A nanobody against an RloB family protein from Bacteroidaceae

The nanobody covered a modelled surface made of an exposed β-strand, the loop leading into it, and parts of helices near both ends of the target. The target was an RloB family protein from Bacteroidaceae, possibly a single domain of it. All structures and binding outcomes described here came from computation, not measurement.

Target sequence: MNSANRLALVQKAINIKEQERQRGRTYNQNWVVFDKDDFPENDFNSAILSARQNGFEVAYSNQAFEFWFLLHFNLYQGALHRSRYEKMLSTLLGFAYTKKSGVSSKMFNALFLKQEQAINHAKTIMKQFDGNNPAQQESSTTVYRLVEELNNFL

Starting nanobody: QVQLVESGGGLVQPGGSLRLSCAASGITFSGRSVGWYRQAPGKQRELVARSGSDGTTIYADSVKGRFTISRDNDKSTVYLQMNSLKPEDTAVYYCNIFIYYGKVLLLLSSWGQGTQVTVSS

Modelled complex:
Amino acid sequence: MNSANRLALVQKAINIKEQERQRGRTYNQNWVVFDKDDFPENDFNSAILSARQNGFEVAYSNQAFEFWFLLHFNLYQGALHRSRYEKMLSTLLGFAYTKKSGVSSKMFNALFLKQEQAINHAKTIMKQFDGNNPAQQESSTTVYRLVEELNNFL
Amino acid sequence: QVQLVESGGGLVQPGGSLRLSCAASGITFSGRSVGWYRQAPGKQRELVARSGSDGTTIYADSVKGRFTISRDNDKSTVYLQMNSLKPEDTAVYYCNIFIYYGKVLLLLSSWGQGTQVTVSS
């Protein structure tokens, strides 16, 4: 089978969940988190479908997770190529951000109080799409659903 | 089956104290992020305090200086010491465990059923 990296990642998550079940551990919430990045459209879409069919919720970002960070500051409708994300984010934060450096304590503090704003921006963007082809829904993120589930689970 | 059981809630007068406990079965808290959330009637659930896997703690602004999160990994128990309680602290308090497998970006989470805290004269 000619699986791309996103589908292979989902298969690994399925295996870990089964290993946990065999040890007597099951969980209320089971999430996989991944980016579209440069992966083929059918790999990205198939990974989302496979994860959902296997009992996972999916928090995806098209094109990259940093789009979720950008939404903490502004509403960004329309396509933004991920090559712009690091520079834009560094400008908004007032200090350098790179994907390699990850999220520092300084960055966490800068974003923490803007979480509700980010959720609202992400929801506004998702209303523009019908949900049938996530790979074509640029730029977007469903990370807000994960954040809502962690904050608002009932 | 991972189960979290909260206890220690009750009715208390303003200015009083309570200590909440959350006992886990089927899992340990060592190396994992655990926290307390609360939900008041008609409001969304909010973070109260969280103890990260690296020992860092985060508190909501509304409880800083009054609430303290701690854990006893040997007993698989996390605590929330609540001092100087106010009527605004009235809520159902929930315990949460969060497990992250960064290599595959997998997130697993479980919640308890909650314990009621009521602060009223």

Numbering runs sequentially along each chain, without an antibody numbering scheme. Substitutions always refer to the binder, and each trial was compared with the working design, the best so far.

At the start, CDR3 residues Leu105, Leu107 and Ser109 paired through backbone hydrogen bonds with the target strand from Asn28 to Val33. The binder's N-terminus and CDR1 lay against target Arg25 and Tyr27, while framework residues reached the target's C-terminal end.

The first trial, p.Arg32Tyr in CDR1, was predicted to be beneficial and was carried forward. The arginine had made no lasting contact, whereas the tyrosine lay against target Tyr27 and hydrogen-bonded to it. A rigid ring with a polar tip probably suited this aromatic neighbour better than a flexible, charged chain.

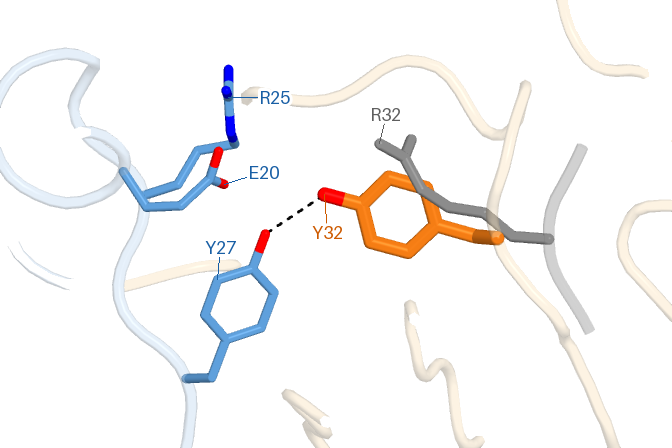
The p.Arg32Tyr site, with the old side chain in gray, the new in orange, and target Glu20, Arg25 and Tyr27 in blue. Throughout, dashed lines are the polar contacts of just the one model drawn; a bond that most other predictions lack is treated as absent in the text.

Next, p.Asn96Tyr/p.Tyr101Thr/p.Ser110Tyr in CDR3 gave a far poorer predicted binder. Asn96 had grazed target Leu150, Tyr101 had touched target Ile16 and hydrogen-bonded to Glu20, and Ser110 had bonded to the backbone of target Asn28. The variant could not be placed reliably, and the three effects could not be separated.

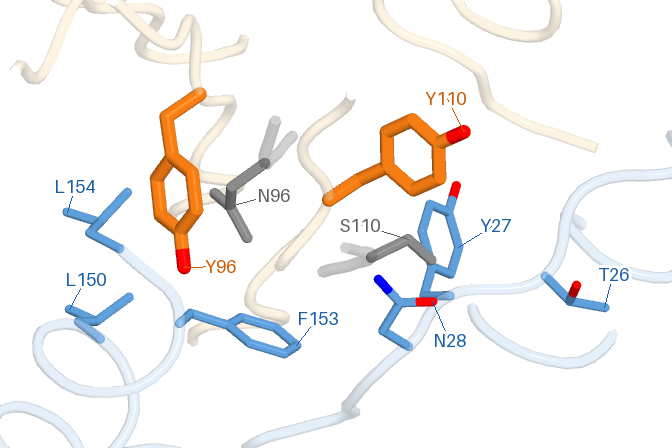
The p.Ser110Tyr and p.Asn96Tyr sites with target Tyr27, Asn28, Leu150 and Phe153.

The substitution p.Leu105Met was predicted to be neutral and was not kept. Methionine preserved the backbone bond and side-chain contact with target Val33 but lost the contact with Phe34. Strand pairing uses main-chain atoms, which may explain why another hydrophobic side chain was tolerated.

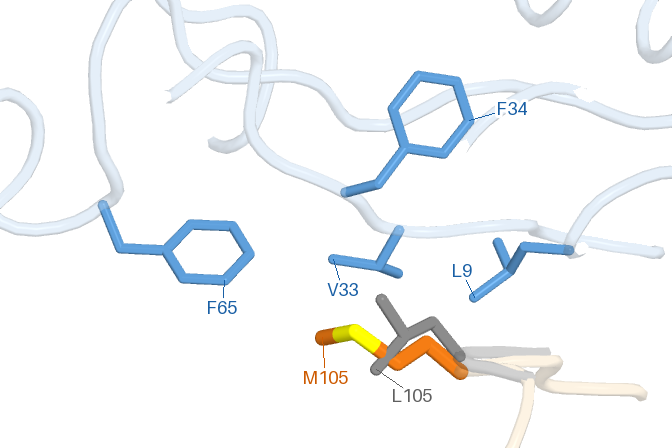
The p.Leu105Met site with target Leu9, Val33 and Phe34.

For p.Leu107Gln/p.Ser110Phe, the prediction was strongly deleterious. Leu107 had paired with target Trp31 and nestled against that residue and Leu150. No dependable complex emerged. A polar amide in this hydrophobic patch, a bulky ring replacing the Ser110 hydroxyl, or both could have been responsible.

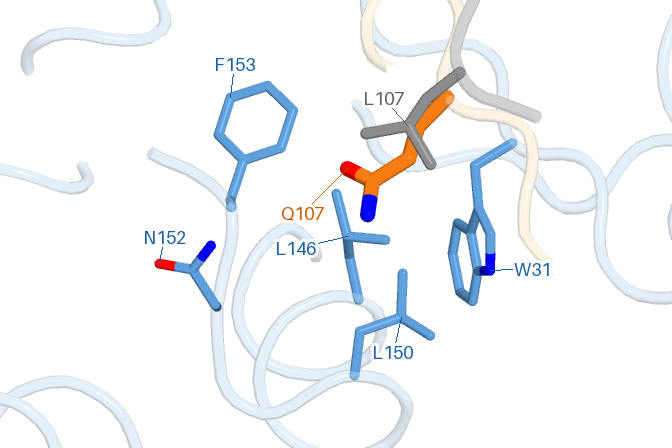
The p.Leu107Gln site with target Trp31, Leu146, Leu150 and Phe153.

The pair p.Phe98Met/p.Leu105Phe made a much poorer predicted binder. Phe98 had rested against target Leu150, and Leu105 against target Val33 and Phe34. Both replacements were hydrophobic, so altered shape was a plausible cause, but the variant's position was too uncertain to tell.

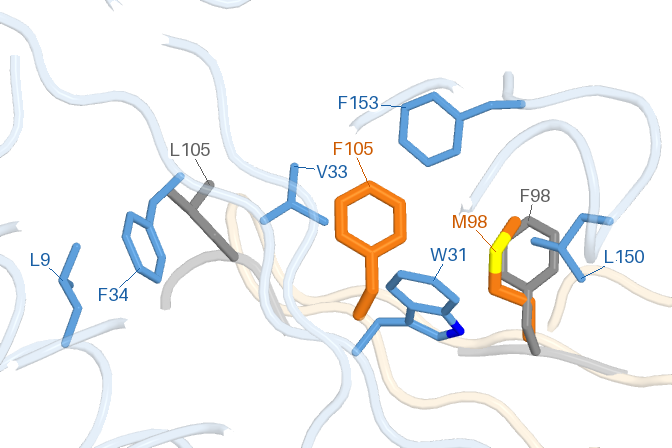
The p.Leu105Phe/p.Phe98Met variant laid onto the earlier pose, with target Val33, Phe34 and Leu150.

The combination p.Leu106Ile/p.Leu107Ile/p.Ser109Trp was predicted to be deleterious. Strand pairing survived, and Trp109 spread across target Gln29, Trp31, Leu146 and Glu149. However, Ile106 lost target Phe56, Ile107 traded side-chain contacts with target Trp31 and Leu150 for Leu146, and binder Trp111 lost its bond to target Gln29. The added surface apparently did not offset the combined changes.

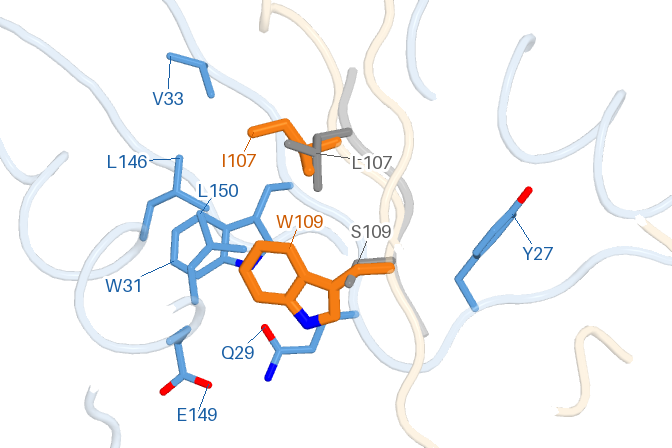
The p.Ser109Trp and p.Leu107Ile sites with target Gln29, Trp31, Leu146 and Glu149.

On its own, p.Ser110Asn yielded a poorer predicted binder. Serine had hydrogen-bonded to the backbone of target Asn28, and with asparagine the binding mode became uncertain. An amide can form such bonds too, so polarity alone seemed insufficient here.

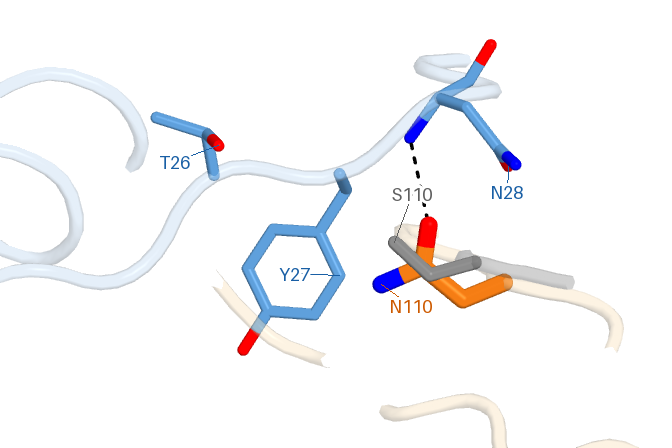
The p.Ser110Asn site with target Thr26, Tyr27 and Asn28.

At the same position, p.Ser110Ile was predicted to be highly deleterious. Isoleucine has no hydroxyl to offer the backbone of target Asn28, and its branched side chain may have crowded the site. No trustworthy model was available to confirm this.

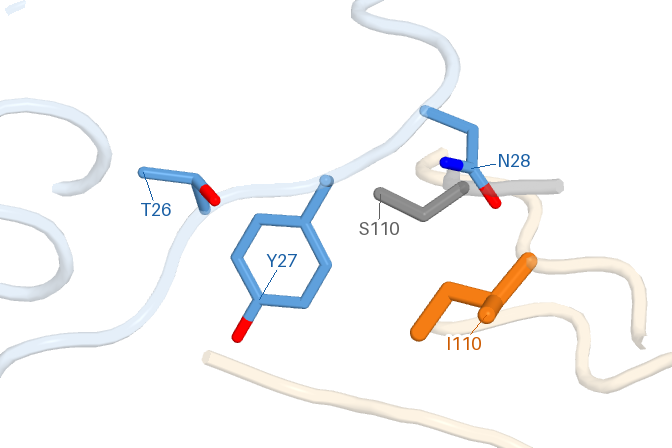
The p.Ser110Ile site with target Thr26, Tyr27 and Asn28.

One residue earlier, p.Ser109Thr produced a better predicted binder and became the working design. Threonine retained the backbone bonds to target Asn28 and Gln29 and added side-chain contact with Gln29, although binder Trp111 lost its bond to that glutamine. The extra methyl group and threonine's preference for β-strands may both have helped.

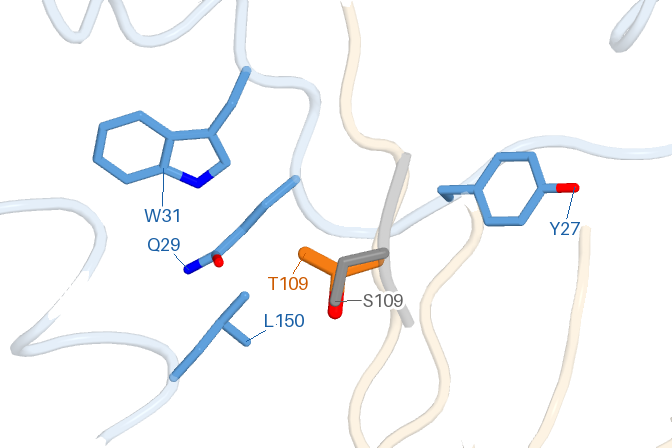
The p.Ser109Thr site with target Tyr27, Gln29 and Trp31.

The trial of p.Lys103Trp/p.Thr109Asn/p.Ser110Leu returned a far poorer predicted binder. Lys103 had had no consistent partner, but Thr109 and Ser110 had both engaged the start of the target strand. The variant found no convincing position. Removing the Ser110 hydroxyl might have been enough, though the other substitutions could have contributed.

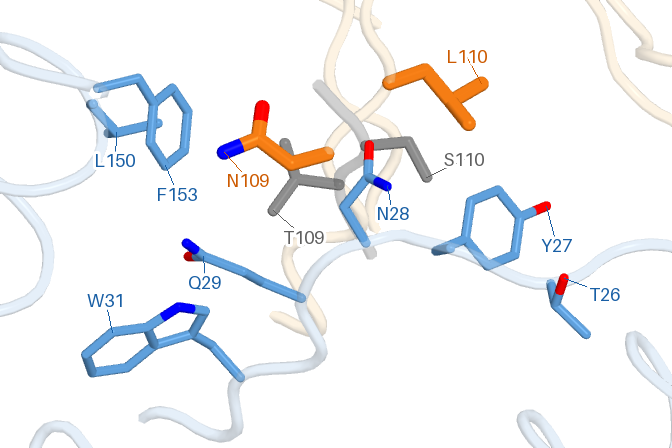
The p.Thr109Asn and p.Ser110Leu sites with target Tyr27, Asn28 and Gln29.

Tested alone, p.Leu105Phe was predicted to be neutral and was set aside. The binder shifted, with Phe105 pairing with target Trp31 instead of Val33 and touching Val33, Leu146 and Leu150. Gains elsewhere may have balanced losses, such as binder Val2's bond to target Thr26. This tolerance cast suspicion on Met98, or the combination, in the earlier p.Phe98Met/p.Leu105Phe trial, although the working design had since changed.

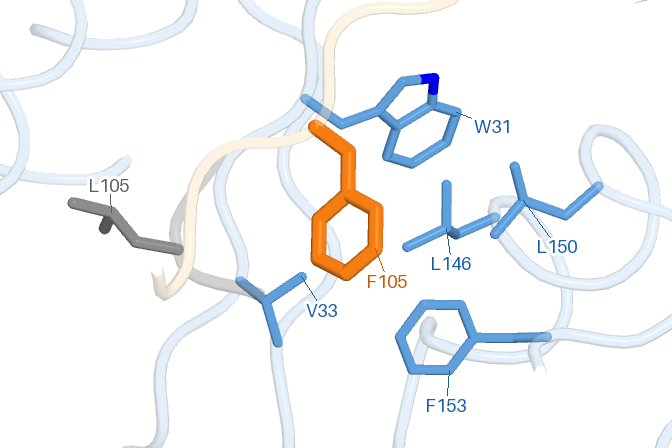
The p.Leu105Phe site, with the old binder laid onto the new pose, beside target Trp31, Val33, Leu146 and Leu150.

In CDR1, p.Tyr32Thr was predicted to be strongly deleterious. Both the ring contact and the hydrogen bond with target Tyr27 disappeared, and binder Tyr37 and Arg45 lost bonds to target Leu150 and Glu149, respectively. Threonine was probably too short to reach Tyr27. Taken with the original arginine, this suggested that position 32 benefited from a ring as well as a polar group.

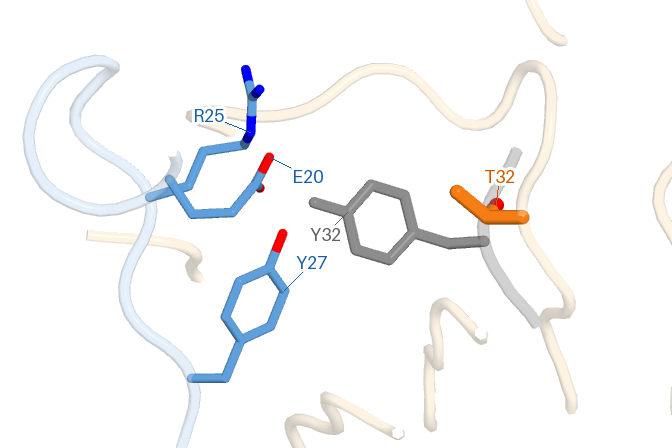
The p.Tyr32Thr site with target Glu20, Arg25 and Tyr27.

With p.Ser110Pro, the design became a much poorer predicted binder. Proline cannot supply serine's hydrogen bond to target Asn28, and it constrains the backbone beside the paired strand. Either could explain why no credible complex was obtained.

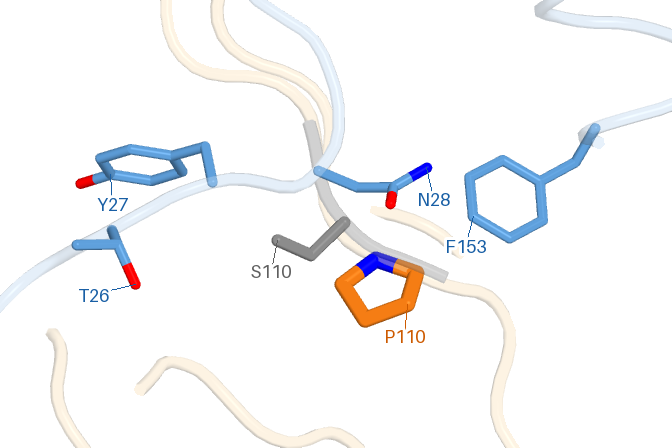
The p.Ser110Pro site with target Tyr27, Asn28 and Phe153.

Together, p.Phe98Val/p.Leu108Arg/p.Ser110Asn were predicted to be highly deleterious. In a shifted arrangement, Val98 touched target Leu150 and Phe153, and Asn110 did hydrogen-bond to target Asn28. However, Arg108 lacked leucine's contact with target Asn30, and binder Tyr32 let go of target Tyr27. The new bonds apparently did not compensate, and no single substitution could be held responsible.

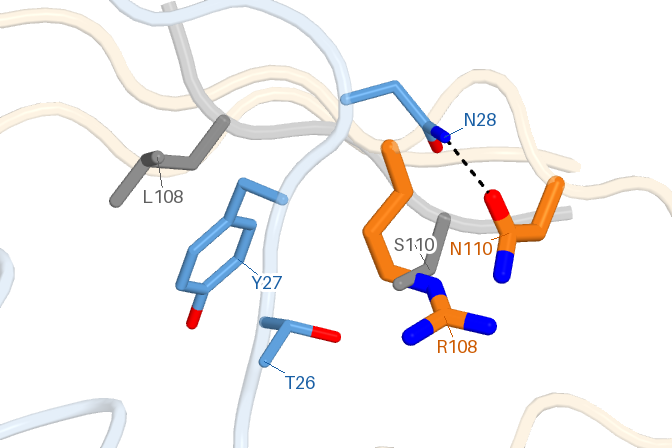
The p.Leu108Arg and p.Ser110Asn sites, with the old binder laid onto the new pose, beside target Thr26, Tyr27 and Asn28.

The pair p.Leu105Phe/p.Leu106Val was predicted to be beneficial, and both were carried forward. Phe105 now kept the backbone bond to target Val33 and lay against it. Val106 touched only target Ala13, whereas leucine had also reached Ile16 and Phe56, so the contacts did not readily explain the gain. Since Phe105 alone had been neutral, strand-favoring valine probably helped, by itself or by accommodating the ring.

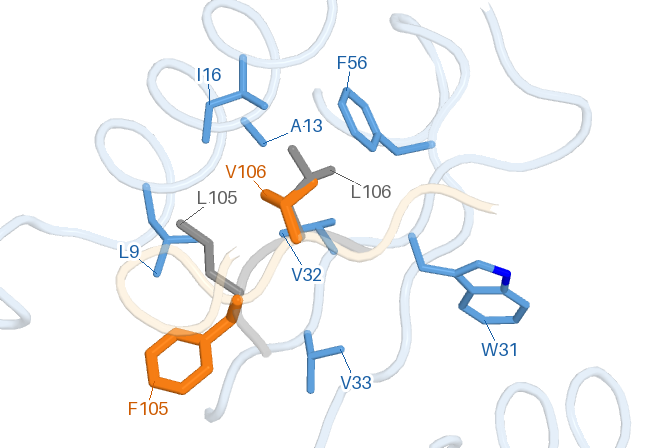
The p.Leu105Phe and p.Leu106Val sites with target Ala13, Ile16, Val33 and Phe56.

Then p.Ile27Asn/p.Tyr101Phe/p.Leu108Phe gave a better predicted binder, and all three entered the working design. In CDR1, Asn27 replaced a nonpolar contact with target Arg25 by a hydrogen bond. Phe101 gave up the bond to target Glu20 but lay against it and Ile16. Phe108 retained target Tyr27 and Asn30 while also reaching Ile16, Lys17 and Glu20. A ring bridging helix and loop was a plausible benefit, but no variant isolated it.

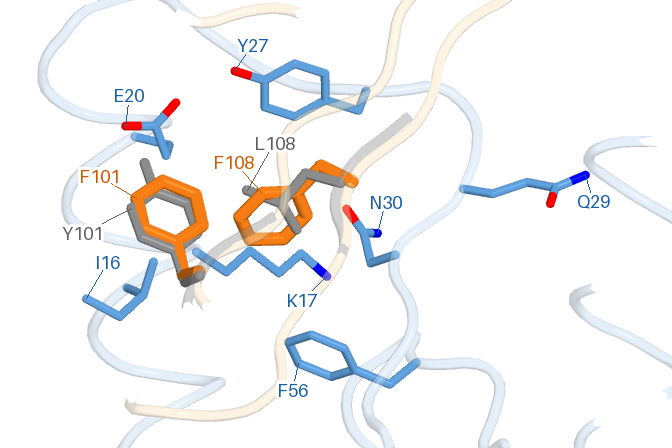
The p.Leu108Phe and p.Tyr101Phe sites with target Ile16, Lys17, Glu20, Tyr27 and Asn30.

The substitution p.Val104Tyr was predicted to be neutral and was not adopted. Valine had no persistent contact by this stage, while tyrosine reached target Lys12 and Ile16. Binder Thr28 and Ile97 lost their contacts with target Arg25 and Tyr27, respectively, perhaps cancelling that gain.

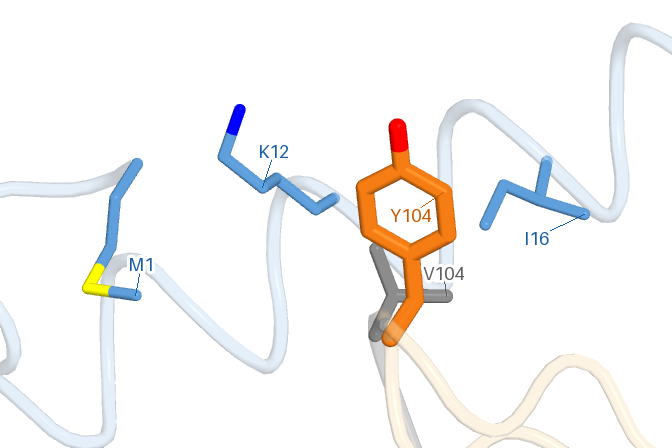
The p.Val104Tyr site with target Met1, Lys12 and Ile16.

The best design overall carried p.Ile27Asn/p.Arg32Tyr/p.Tyr101Phe/p.Leu105Phe/p.Leu106Val/p.Leu108Phe/p.Ser109Thr. It was a far better predicted binder than the starting nanobody, and its interface was modelled with confidence.

Final nanobody: QVQLVESGGGLVQPGGSLRLSCAASGNTFSGYSVGWYRQAPGKQRELVARSGSDGTTIYADSVKGRFTISRDNDKSTVYLQMNSLKPEDTAVYYCNIFIYFGKVFVLFTSWGQGTQVTVSS

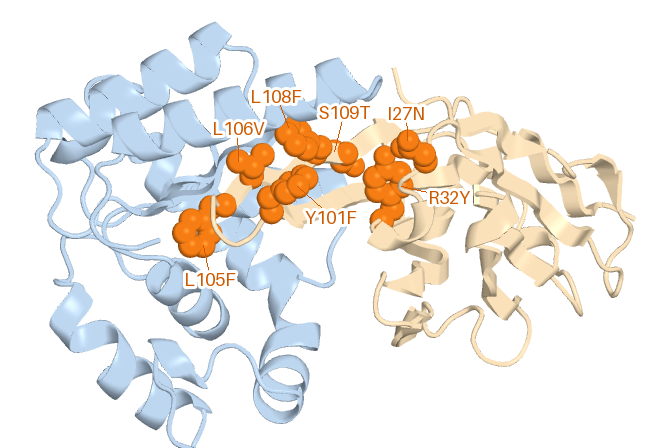
The whole final complex, with the target in pale blue, the binder in pale orange, and side chains differing from the start as orange spheres.

The predictions favored a CDR3 that paired with the target strand from Asn28 to Val33 through binder positions 105, 107 and 109. They supported a hydrophobic residue at 105, leucine at 107 beside target Trp31, and threonine at 109 against target Gln29. Outside the strand, they favored Tyr32 against target Tyr27 and retained Phe98 against target Leu150, with framework Tyr37 and Arg45 engaging target Glu149 to Asn151. Binder Val106, Phe101 and Phe108 along the target's N-terminal helix, and Asn27 beside target Arg25, were supported only in combinations.

The predictions argued most consistently against replacing binder Ser110, whose small hydroxyl-bearing side chain met the backbone of target Asn28, since every variant that changed it fared worse. They also disfavored shortening Tyr32 to threonine and, less conclusively, altering Phe98 or Leu107. Added bulk at 104 brought more contact but no predicted gain.